# Mutating a nanobody against shikimate kinase

A phenylalanine on one helix of shikimate kinase from Bacillales has five side chains of the starting nanobody gathered around it. Nothing here is measured in a laboratory: the structures and the effects of mutations all come from computation.

Target sequence: MLDKPIVLIGFMGTGKSTVCRLLAERLGWSWKDTDEEIERREGRSIPDIFAESGEPAFRAIETQVLADLLDTPKIVLATGGGAVLAEANRQAMLEKGYVVALKAEREQIVSRVRNDPNRPLLQGDVEGNVARLLAARQNAYDFAHLTVDTTRLSAEAVVERIAAARLEAAGNAP

Starting nanobody: EVQLVESGGGLVQAGGSLRLSCVASGIDIGGLYMAWYRQPPGNERDWVATINFEFIAYADSVKGRFTVSRDNAKNTLYLQMNSLEPEDTATYYCWDRDNNIWGQGTLVTVSS

Backbone model:
Amino acid sequence: MLDKPIVLIGFMGTGKSTVCRLLAERLGWSWKDTDEEIERREGRSIPDIFAESGEPAFRAIETQVLADLLDTPKIVLATGGGAVLAEANRQAMLEKGYVVALKAEREQIVSRVRNDPNRPLLQGDVEGNVARLLAARQNAYDFAHLTVDTTRLSAEAVVERIAAARLEAAGNAP
Amino acid sequence: EVQLVESGGGLVQAGGSLRLSCVASGIDIGGLYMAWYRQPPGNERDWVATINFEFIAYADSVKGRFTVSRDNAKNTLYLQMNSLEPEDTATYYCWDRDNNIWGQGTLVTVSS
């Protein structure tokens, strides 16, 4: 059985955190959220990292944390939605992990992020802001090994889909 | 074609204010990850401020003096710069990280 990390990528509101935890439980693996791990290692919030060290420093930290986590066997990673915008991050994910993109229809994403206290800057025109960001990111996750549309699936069904696809990819024979 | 065009730079006395604009065409910028950078004469480009869907952040050197905002109806990103200091002299650039597009820059000169 493959022990390489499973890396969840995708837009906000697609269920990455929930799927990450449930998939790790299903496999008996560990899990981490890359943004939470950055904050834990730095002892500061991401906005504070930006303010004190700048965006380029944050991006370097993000890349280093991702690289370190990708060297961990039997781990499921939930990544920040913007982590995929860096080429080095995409290459590391593809080289060392099984990359799964989660996507959902716009209405489902809007429903999940409306009134989300962690995303106050989307409020006001939530539907318009989500539509614009989705359009800008529409191809950002296409490099993944597997894409799962979560719109009409429970988190448990998404987990089973990923587990099955991973085993098929690992055991693939003509 | 996606383009970002900055304006609003100029000469201002120390303690003064300027508002920079970054007008986007070819995309709607609402909700996008946008940033302001500046390049002092003879120096590297420095990060100034970021606005995205989760937070707004400022470099310590400008915190409390600069404010980034966005007007979706005008498809424009703003940088309000108050209490300007000679050290703020630079060419200011807006950046759309999602599309990796930079503007041409607008020069701000702060005299003592």
């Amino acid at each position: 059985m493959l022990d390489k990390p499973i890396v969840l990528i995708g837009f906000m509101g697609t269920g990455k955190s929930t799927v990450c935890r449930l998939l790790a439980e299903r496999l008996g693996w560990s899990w981490k959220d890359t943004d939470e791990e950055i904050e834990r290692r730095e002892g500061r919030s991401i906005p504070d990292i930006f303010a004190e060290s700048g965006e380029p420093a944050f991006r370097a930290i993000e890349t280093q944390v991702l690289a370190d986590l990708l060297d961990t066997p039997k781990i499921v990673l939930a990544t920040g939605g913007g982590a995929v915008l860096a080429e080095a991050n995409r290459q590391a994910m593809l080289e060392k992990g099984y990359v799964v993109a989660l996507k959902a229809e716009r209405e489902q994403i809007v429903s999940r992020v409306r009134n989300d206290p962690n995303r106050p800057l989307l409020q006001g025109d939530v539907e318009g802001n989500v539509a614009r960001l989705l359009a800008a990111r529409q191809n950002a996750y296409d490099f993944a090994h597997l894409t799962v549309d979560t719109t009409r699936l429970s988190a448990e069904a998404v987990v089973e889909r990923i587990a099955a696809a991973r085993l098929e990819a690992a055991g693939n024979a003509p | 074609e996606v383009q970002l065009v900055e304006s609003g730079g100029g000469l201002v006395q120390a303690g003064g204010s300027l508002r920079l604009s970054c007008v986007a065409s070819g995309i709607d910028i609402g909700g996008l990850y946008m940033a302001w950078y500046r390049q002092p004469p003879g120096n590297e480009r420095d990060w100034v401020a970021t606005i995205n869907f989760e937070f707004i952040a400022y470099a310590d050197s400008v915190k409390g003096r600069f404010t980034v905002s966005r007007d979706n109806a005008k498809n424009t990103l703003y940088l309000q710069m108050n209490s300007l200091e000679p050290e703020d002299t630079a060419t200011y650039y807006c950046w759309d990280r999602d599309n990796n597009i930079w503007g041409q820059g607008t020069l701000v000169t702060v005299s003592s």

Residues are numbered sequentially along each chain, without an antibody scheme. That phenylalanine is target Phe50, and its binder partners are Tyr33, Trp47, Thr50, Phe55 and Ala57. The target also offers a hydrophobic patch of Met12, Leu122 and Leu133, and several positive charges, including Arg59, Arg132 and Arg137.

Each step mutates the baseline, the best design so far, and is compared with it. Mutations carry forward only when the variant ranks better.

## Step 1: Leu32 to Phe, Asp98 to Glu

Changing Leu32 to Phe and Asp98 to Glu lowers predicted affinity. In the baseline, Leu32 of CDR1 rests against target Leu133 and Ala136, while Asp98 of CDR3 forms a salt bridge with target Arg137. The larger replacements may fit poorly, but the variant has no reliable pose, and neither mutation can be blamed alone.

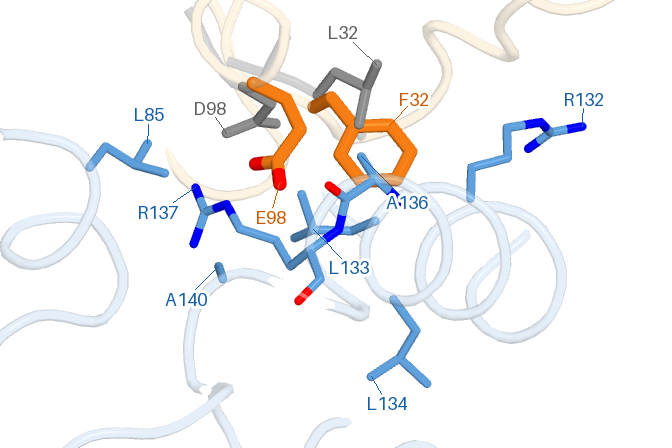
Leu32 to Phe and Asp98 to Glu are overlaid on the baseline pose, with old side chains gray, new ones orange and target residues, including Leu133 and Arg137, blue. These views use one predicted model apiece and draw its polar contacts as dashes; the description keeps to bonds found in a majority of the models.

## Step 2: Leu32 to Lys, Arg97 to Ser

The variant with Leu32 to Lys and Arg97 to Ser ranks worse. Arg97 in CDR3 lies against target Arg59 and Leu85 and hydrogen-bonds to the Gly82 backbone. Serine probably cannot reach as far, and lysine brings charge to a hydrophobic contact, although the new arrangement is uncertain.

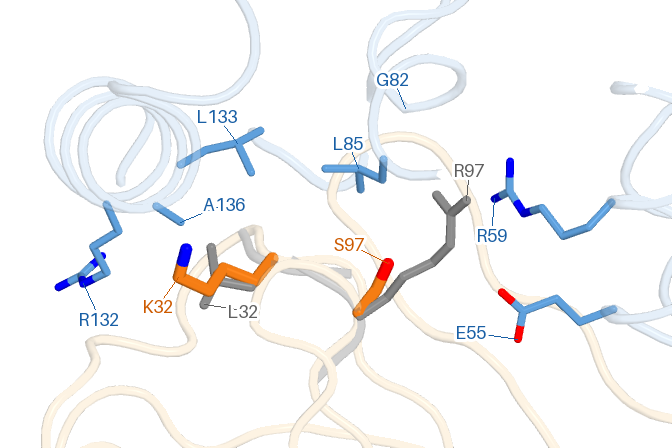
Leu32 to Lys and Arg97 to Ser are overlaid on the baseline pose near target Arg59, Leu85 and Leu133.

## Step 3: Leu32 to Asp

On its own, Leu32 to Asp is predicted to diminish binding. The variant cannot be placed with confidence, but a carboxylate is an unlikely partner for target Leu133 and Ala136. All three replacements are consistent with a preference for a medium-sized aliphatic side chain here.

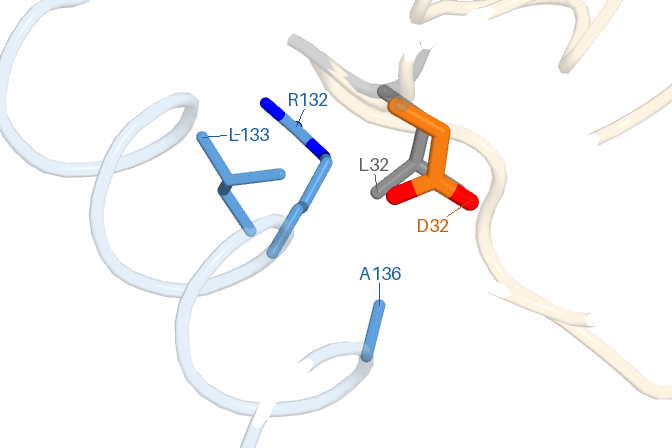
Leu32 to Asp is overlaid on the baseline pose beside target Arg132, Leu133 and Ala136.

## Step 4: Tyr58 to Ile

Predicted affinity decreases with Tyr58 to Ile in CDR2. The tyrosine only grazes target Ala51, and the variant has no dependable pose, so the contacts do not explain the loss.

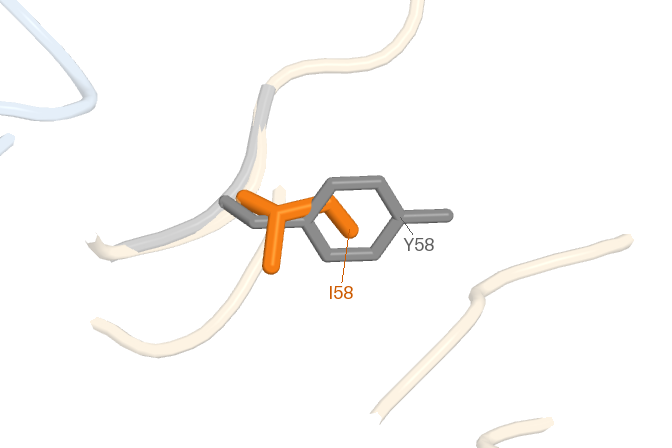
Tyr58 to Ile is overlaid on the baseline pose, with no target residue close enough to draw.

## Step 5: Phe55 to Met, Asp98 to Glu

Together, Phe55 to Met and Asp98 to Glu are expected to reduce affinity. Phe55 in CDR2 nestles against target Ile46, Pro47 and Phe50. Flexible methionine may cover that surface less well, or glutamate may disturb the salt bridge to target Arg137; the modelled complex is too uncertain to say.

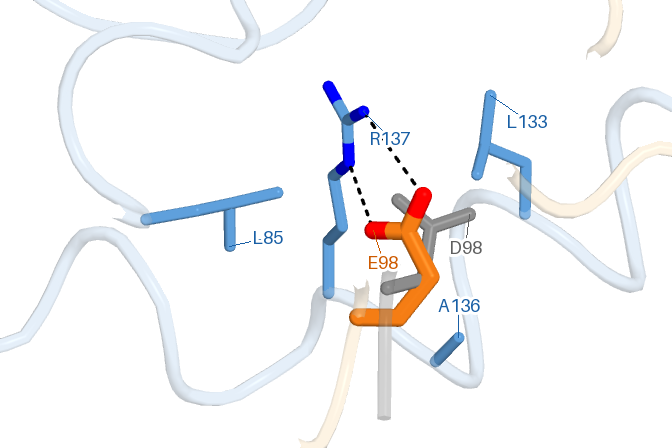
Asp98 to Glu is shown with target Leu85, Leu133, Ala136 and Arg137.

## Step 6: Gly30 to Thr

Mutating Gly30 to Thr in CDR1 gives a design that ranks worse. The glycine lightly touches target Asn129, Arg132 and Leu133. Threonine's placement is unresolved, but its branched side chain might crowd that helix or restrict the loop's shape.

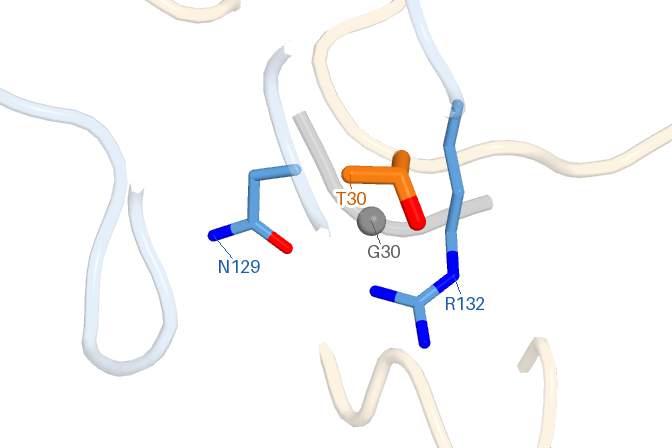
Gly30 to Thr appears beside target Asn129 and Arg132.

## Step 7: Tyr33 to Arg

With Tyr33 to Arg in CDR1, predicted affinity is lower. The tyrosine contacts target Phe50, Glu55 and Arg59, hydrogen-bonding to the last two. No trustworthy pose emerges for arginine. It could in principle pair with Glu55, but repulsion from target Arg59 and Arg137 may outweigh that attraction.

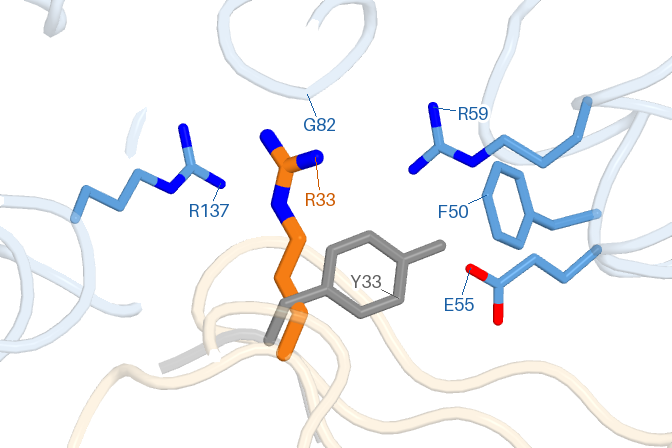
Tyr33 to Arg is shown among target Phe50, Glu55, Arg59 and Arg137.

## Step 8: Ile56 to Phe

Ile56 to Phe in CDR2 is predicted to diminish binding. Isoleucine just brushes target Leu121, and the phenylalanine variant cannot be positioned reliably. So slight a contact leaves the cause unclear.

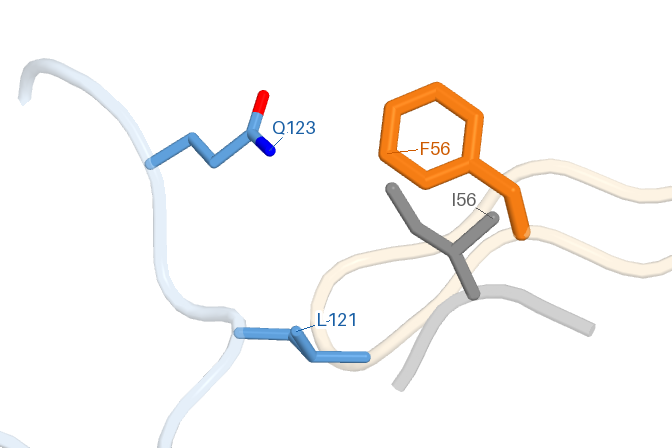
Ile56 to Phe appears near target Leu121 and Gln123.

## Step 9: Phe53 to Ile, Glu54 to Phe

Changing Phe53 to Ile and Glu54 to Phe in CDR2 increases predicted affinity. Ile53 keeps the old ring's contacts with target Met12, Leu122 and Leu133 but gives up Arg119. Where Glu54 only skims target residues Asn118 to Leu121, Phe54 settles against Met12 and Pro120. Elsewhere, the binder's Gly30 backbone gains a hydrogen bond to target Arg132, while binder Leu32 and Ala57 lose their packing with Ala136 and Phe50, respectively.

Broader coverage of the hydrophobic patch may explain the gain, though the credit belongs to the pair. Both mutations enter the baseline.

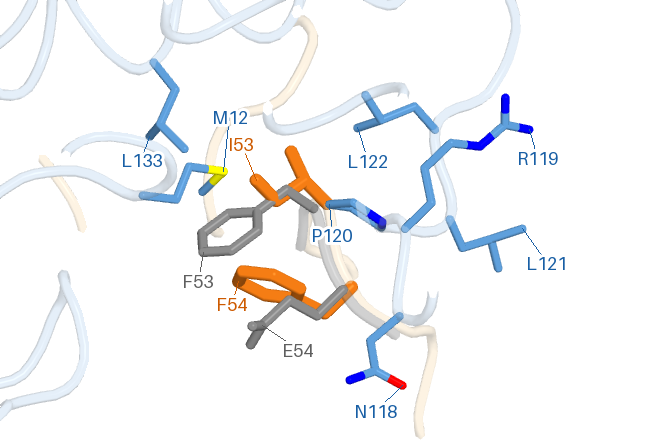
Phe53 to Ile and Glu54 to Phe are shown with target Met12, Pro120, Leu122 and Leu133.

## Step 10: Arg97 to Tyr

Arg97 to Tyr ranks worse than the baseline. Tyrosine removes a positive charge near target Arg59 and Arg137, keeps the contacts with Arg59, Leu85 and the Gly82 backbone, and adds a hydrogen bond to Arg59. However, binder Tyr33 loses its hold on target Phe50 and Glu55, suggesting that a locally attractive ring may unsettle its surroundings.

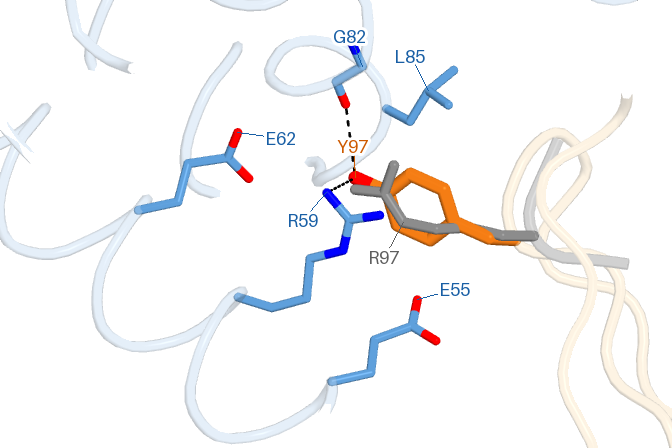
Arg97 to Tyr appears among target Glu55, Arg59, Gly82 and Leu85.

## Step 11: Asp28 to Asn, Asp98 to Glu

Combining Asp28 to Asn with Asp98 to Glu sharply decreases predicted affinity. Asp28 in CDR1 forms a salt bridge with target Arg132, as Asp98 does with Arg137. Neutralizing one and lengthening the other could weaken both links, but there is no reliable pose to check, and the effects cannot be separated.

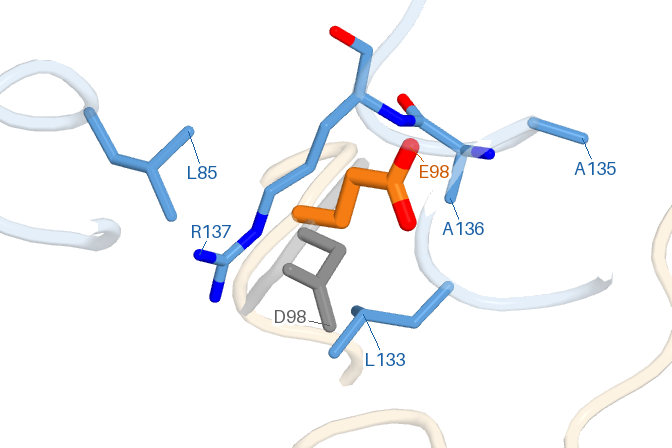
Asp98 to Glu is overlaid on the baseline pose near target Leu85, Ala136 and Arg137.

## Step 12: Ile53 to Leu, Phe55 to Val

The pair Ile53 to Leu and Phe55 to Val ranks far worse. In the baseline, Ile53 meets target Met12, Leu122 and Leu133, and Phe55 covers Ile46, Pro47 and Phe50. The new contacts are uncertain. Since both replacements remain hydrophobic, size or shape probably matters at one or both positions.

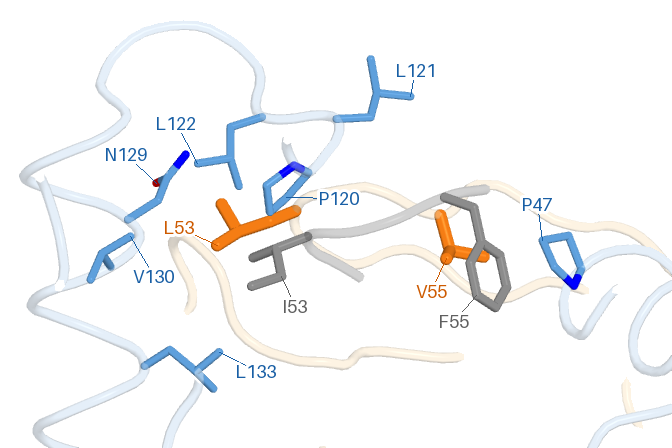
Ile53 to Leu and Phe55 to Val are overlaid on the baseline pose near target Pro47, Leu122 and Leu133.

## Step 13: Tyr33 to Phe, Asp98 to Ser

Tyr33 to Phe with Asp98 to Ser is predicted to boost binding. Lacking the hydroxyl, residue 33 loses its hydrogen bonds to target Glu55 and Arg59, and its ring leaves Phe50 and Glu55 for Leu133. Ser98 replaces the salt bridge to target Arg137 with a hydrogen bond.

Binder Leu32 and Ala57 regain target Ala136 and Phe50, and binder Lys63 hydrogen-bonds to the target's Ala51 backbone. A better overall fit may offset the lost polar contacts, though neither mutation is isolated. Both carry forward.

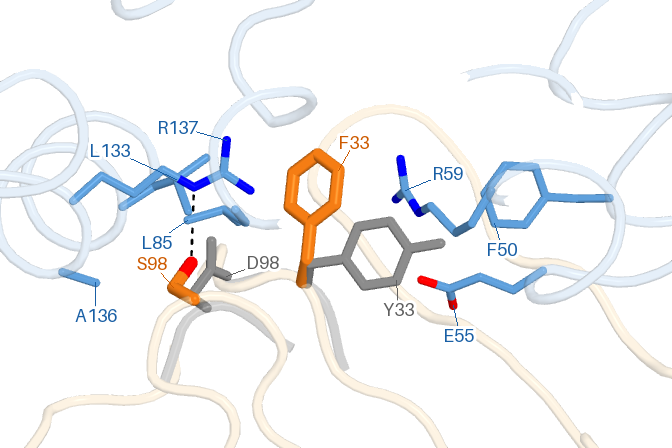
Tyr33 to Phe and Asp98 to Ser are shown with target Glu55, Arg59, Leu133 and Arg137.

## Step 14: Phe55 to Trp

Phe55 to Trp is expected to reduce affinity greatly. Phenylalanine here lies against target Pro47 and Phe50, and the larger indole yields no convincing pose. Alongside the methionine and valine variants, each with a second mutation, this suggests a surface best matched by a phenyl ring.

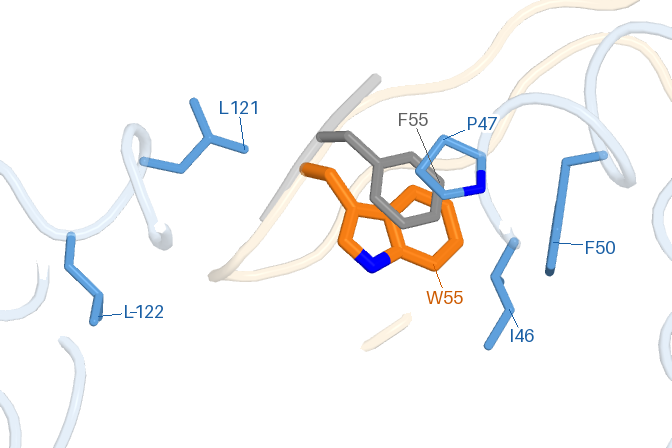
Phe55 to Trp appears beside target Ile46, Pro47, Phe50 and Leu121.

## Step 15: Phe33 to Asp

Predicted affinity is higher with Phe33 to Asp. The ring's contact with target Leu133 gives way to a salt bridge with Arg137. In CDR2, Ile53 trades packing against target Leu121 for Arg119 and Leu122, and its backbone hydrogen bond moves from Leu122 to Leu121. Binder Phe54 loses target Met12.

A negative charge plausibly suits this arginine-rich area, which also fits the poorer result with arginine at position 33. Asp33 joins the baseline.

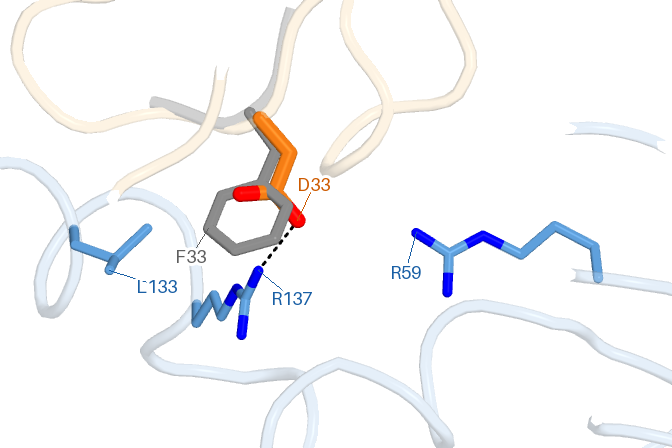
Phe33 to Asp is shown with target Arg59, Leu133 and Arg137.

## Step 16: Ala57 to Lys

After Ala57 to Lys in CDR2, predicted affinity is much lower. Alanine sits at the edge of contact with target Phe50 and Ala51. A long, charged side chain may not fit beside these nonpolar residues, although the variant's pose is unresolved.

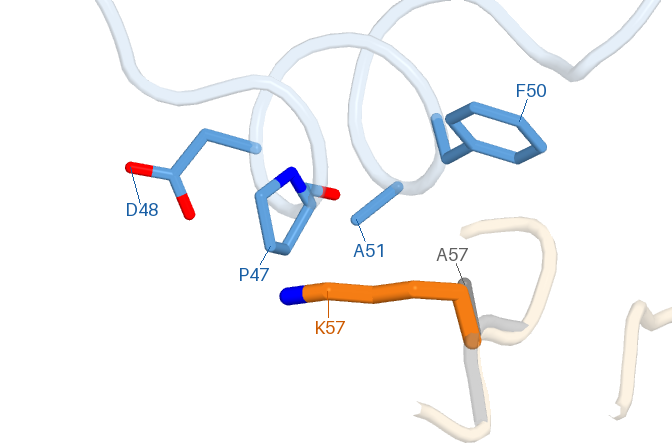
Ala57 to Lys is overlaid on the baseline pose near target Pro47, Asp48, Phe50 and Ala51.

## Step 17: Tyr58 to Trp, Arg97 to His

A design carrying Tyr58 to Trp and Arg97 to His ranks far worse. Either ring at 58 only grazes target Ala51. His97 keeps target Leu85 and hydrogen-bonds to Arg59, but loses the packing against Arg59 and the bond to the Gly82 backbone. The CDR2 contact shifts of step 15 also reverse. Histidine's shorter reach may contribute, but tryptophan could share the blame.

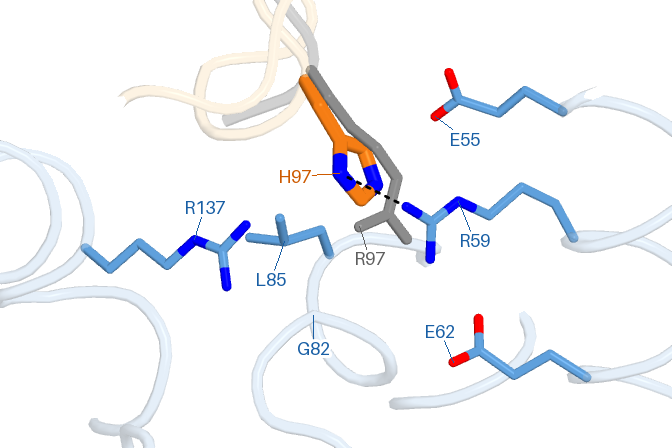
Arg97 to His appears among target Arg59, Gly82, Leu85 and Arg137.

## Step 18: Gly30 to Arg

Gly30 to Arg decreases predicted affinity. The backbone hydrogen bond to target Arg132 survives, and the new side chain lies against that same arginine, bringing two positive charges together. Repulsion probably outweighs the added contact, and binder Ile56 also loses its packing with target Leu121.

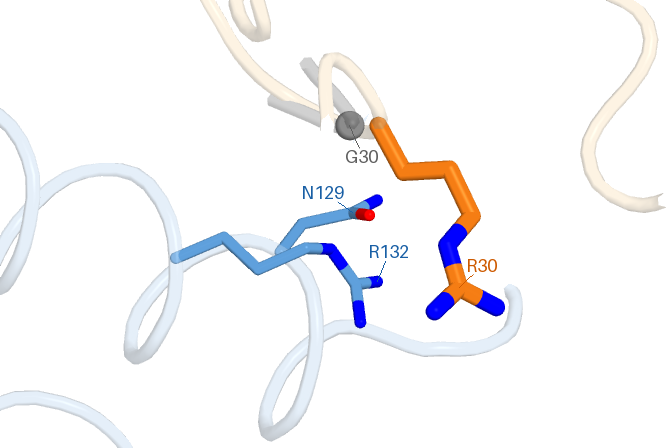
Gly30 to Arg is shown beside target Asn129 and Arg132.

## The resulting design: Tyr33 to Asp, Phe53 to Ile, Glu54 to Phe, Asp98 to Ser

The best design is the baseline from step 15, which ranks far better than the start and has a confidently predicted interface.

Final sequence: EVQLVESGGGLVQAGGSLRLSCVASGIDIGGLDMAWYRQPPGNERDWVATINIFFIAYADSVKGRFTVSRDNAKNTLYLQMNSLEPEDTATYYCWDRSNNIWGQGTLVTVSS

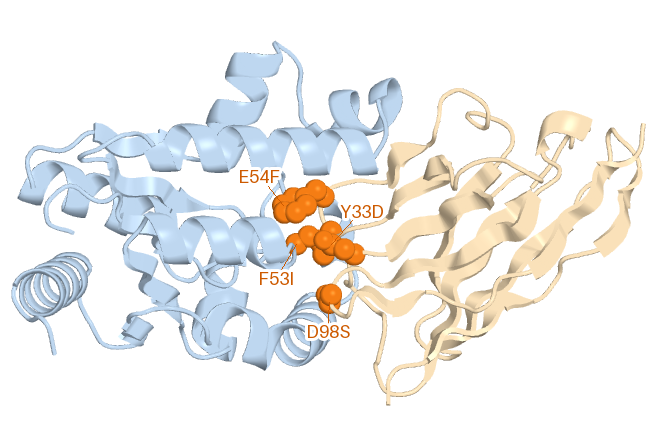
The whole final complex shows the target in pale blue, the binder in pale orange and the mutated side chains as orange spheres.

## What this target wants from a binder

The predictions favor well-fitted hydrophobic side chains on two surfaces. Around target Phe50, these are the binder's aromatic Trp47 and Phe55, supported by Thr50. On the other surface, aliphatic Leu32 and Ile53 share target Leu133, with Ile53 also reaching Met12 and Leu122. Nearby, binder Phe54 and Ile56 rest against target Arg119 and Leu121.

Near the target's arginines, the favored binder has Asp28 and the Gly30 backbone at Arg132, and an acidic residue at 33 facing Arg137, accompanied by a small, polar Ser98. Binder Arg97 is the exception: despite nearby like charges, it reaches target Leu85 and the Gly82 backbone, and every variant replacing it ranks lower.

The predictions argue against adding positive charge at binder positions 30, 33 or 57, putting a charge at 32, or adding bulk at 30, 55 or 56. They also favor keeping Tyr58, although its slight contact does not reveal why.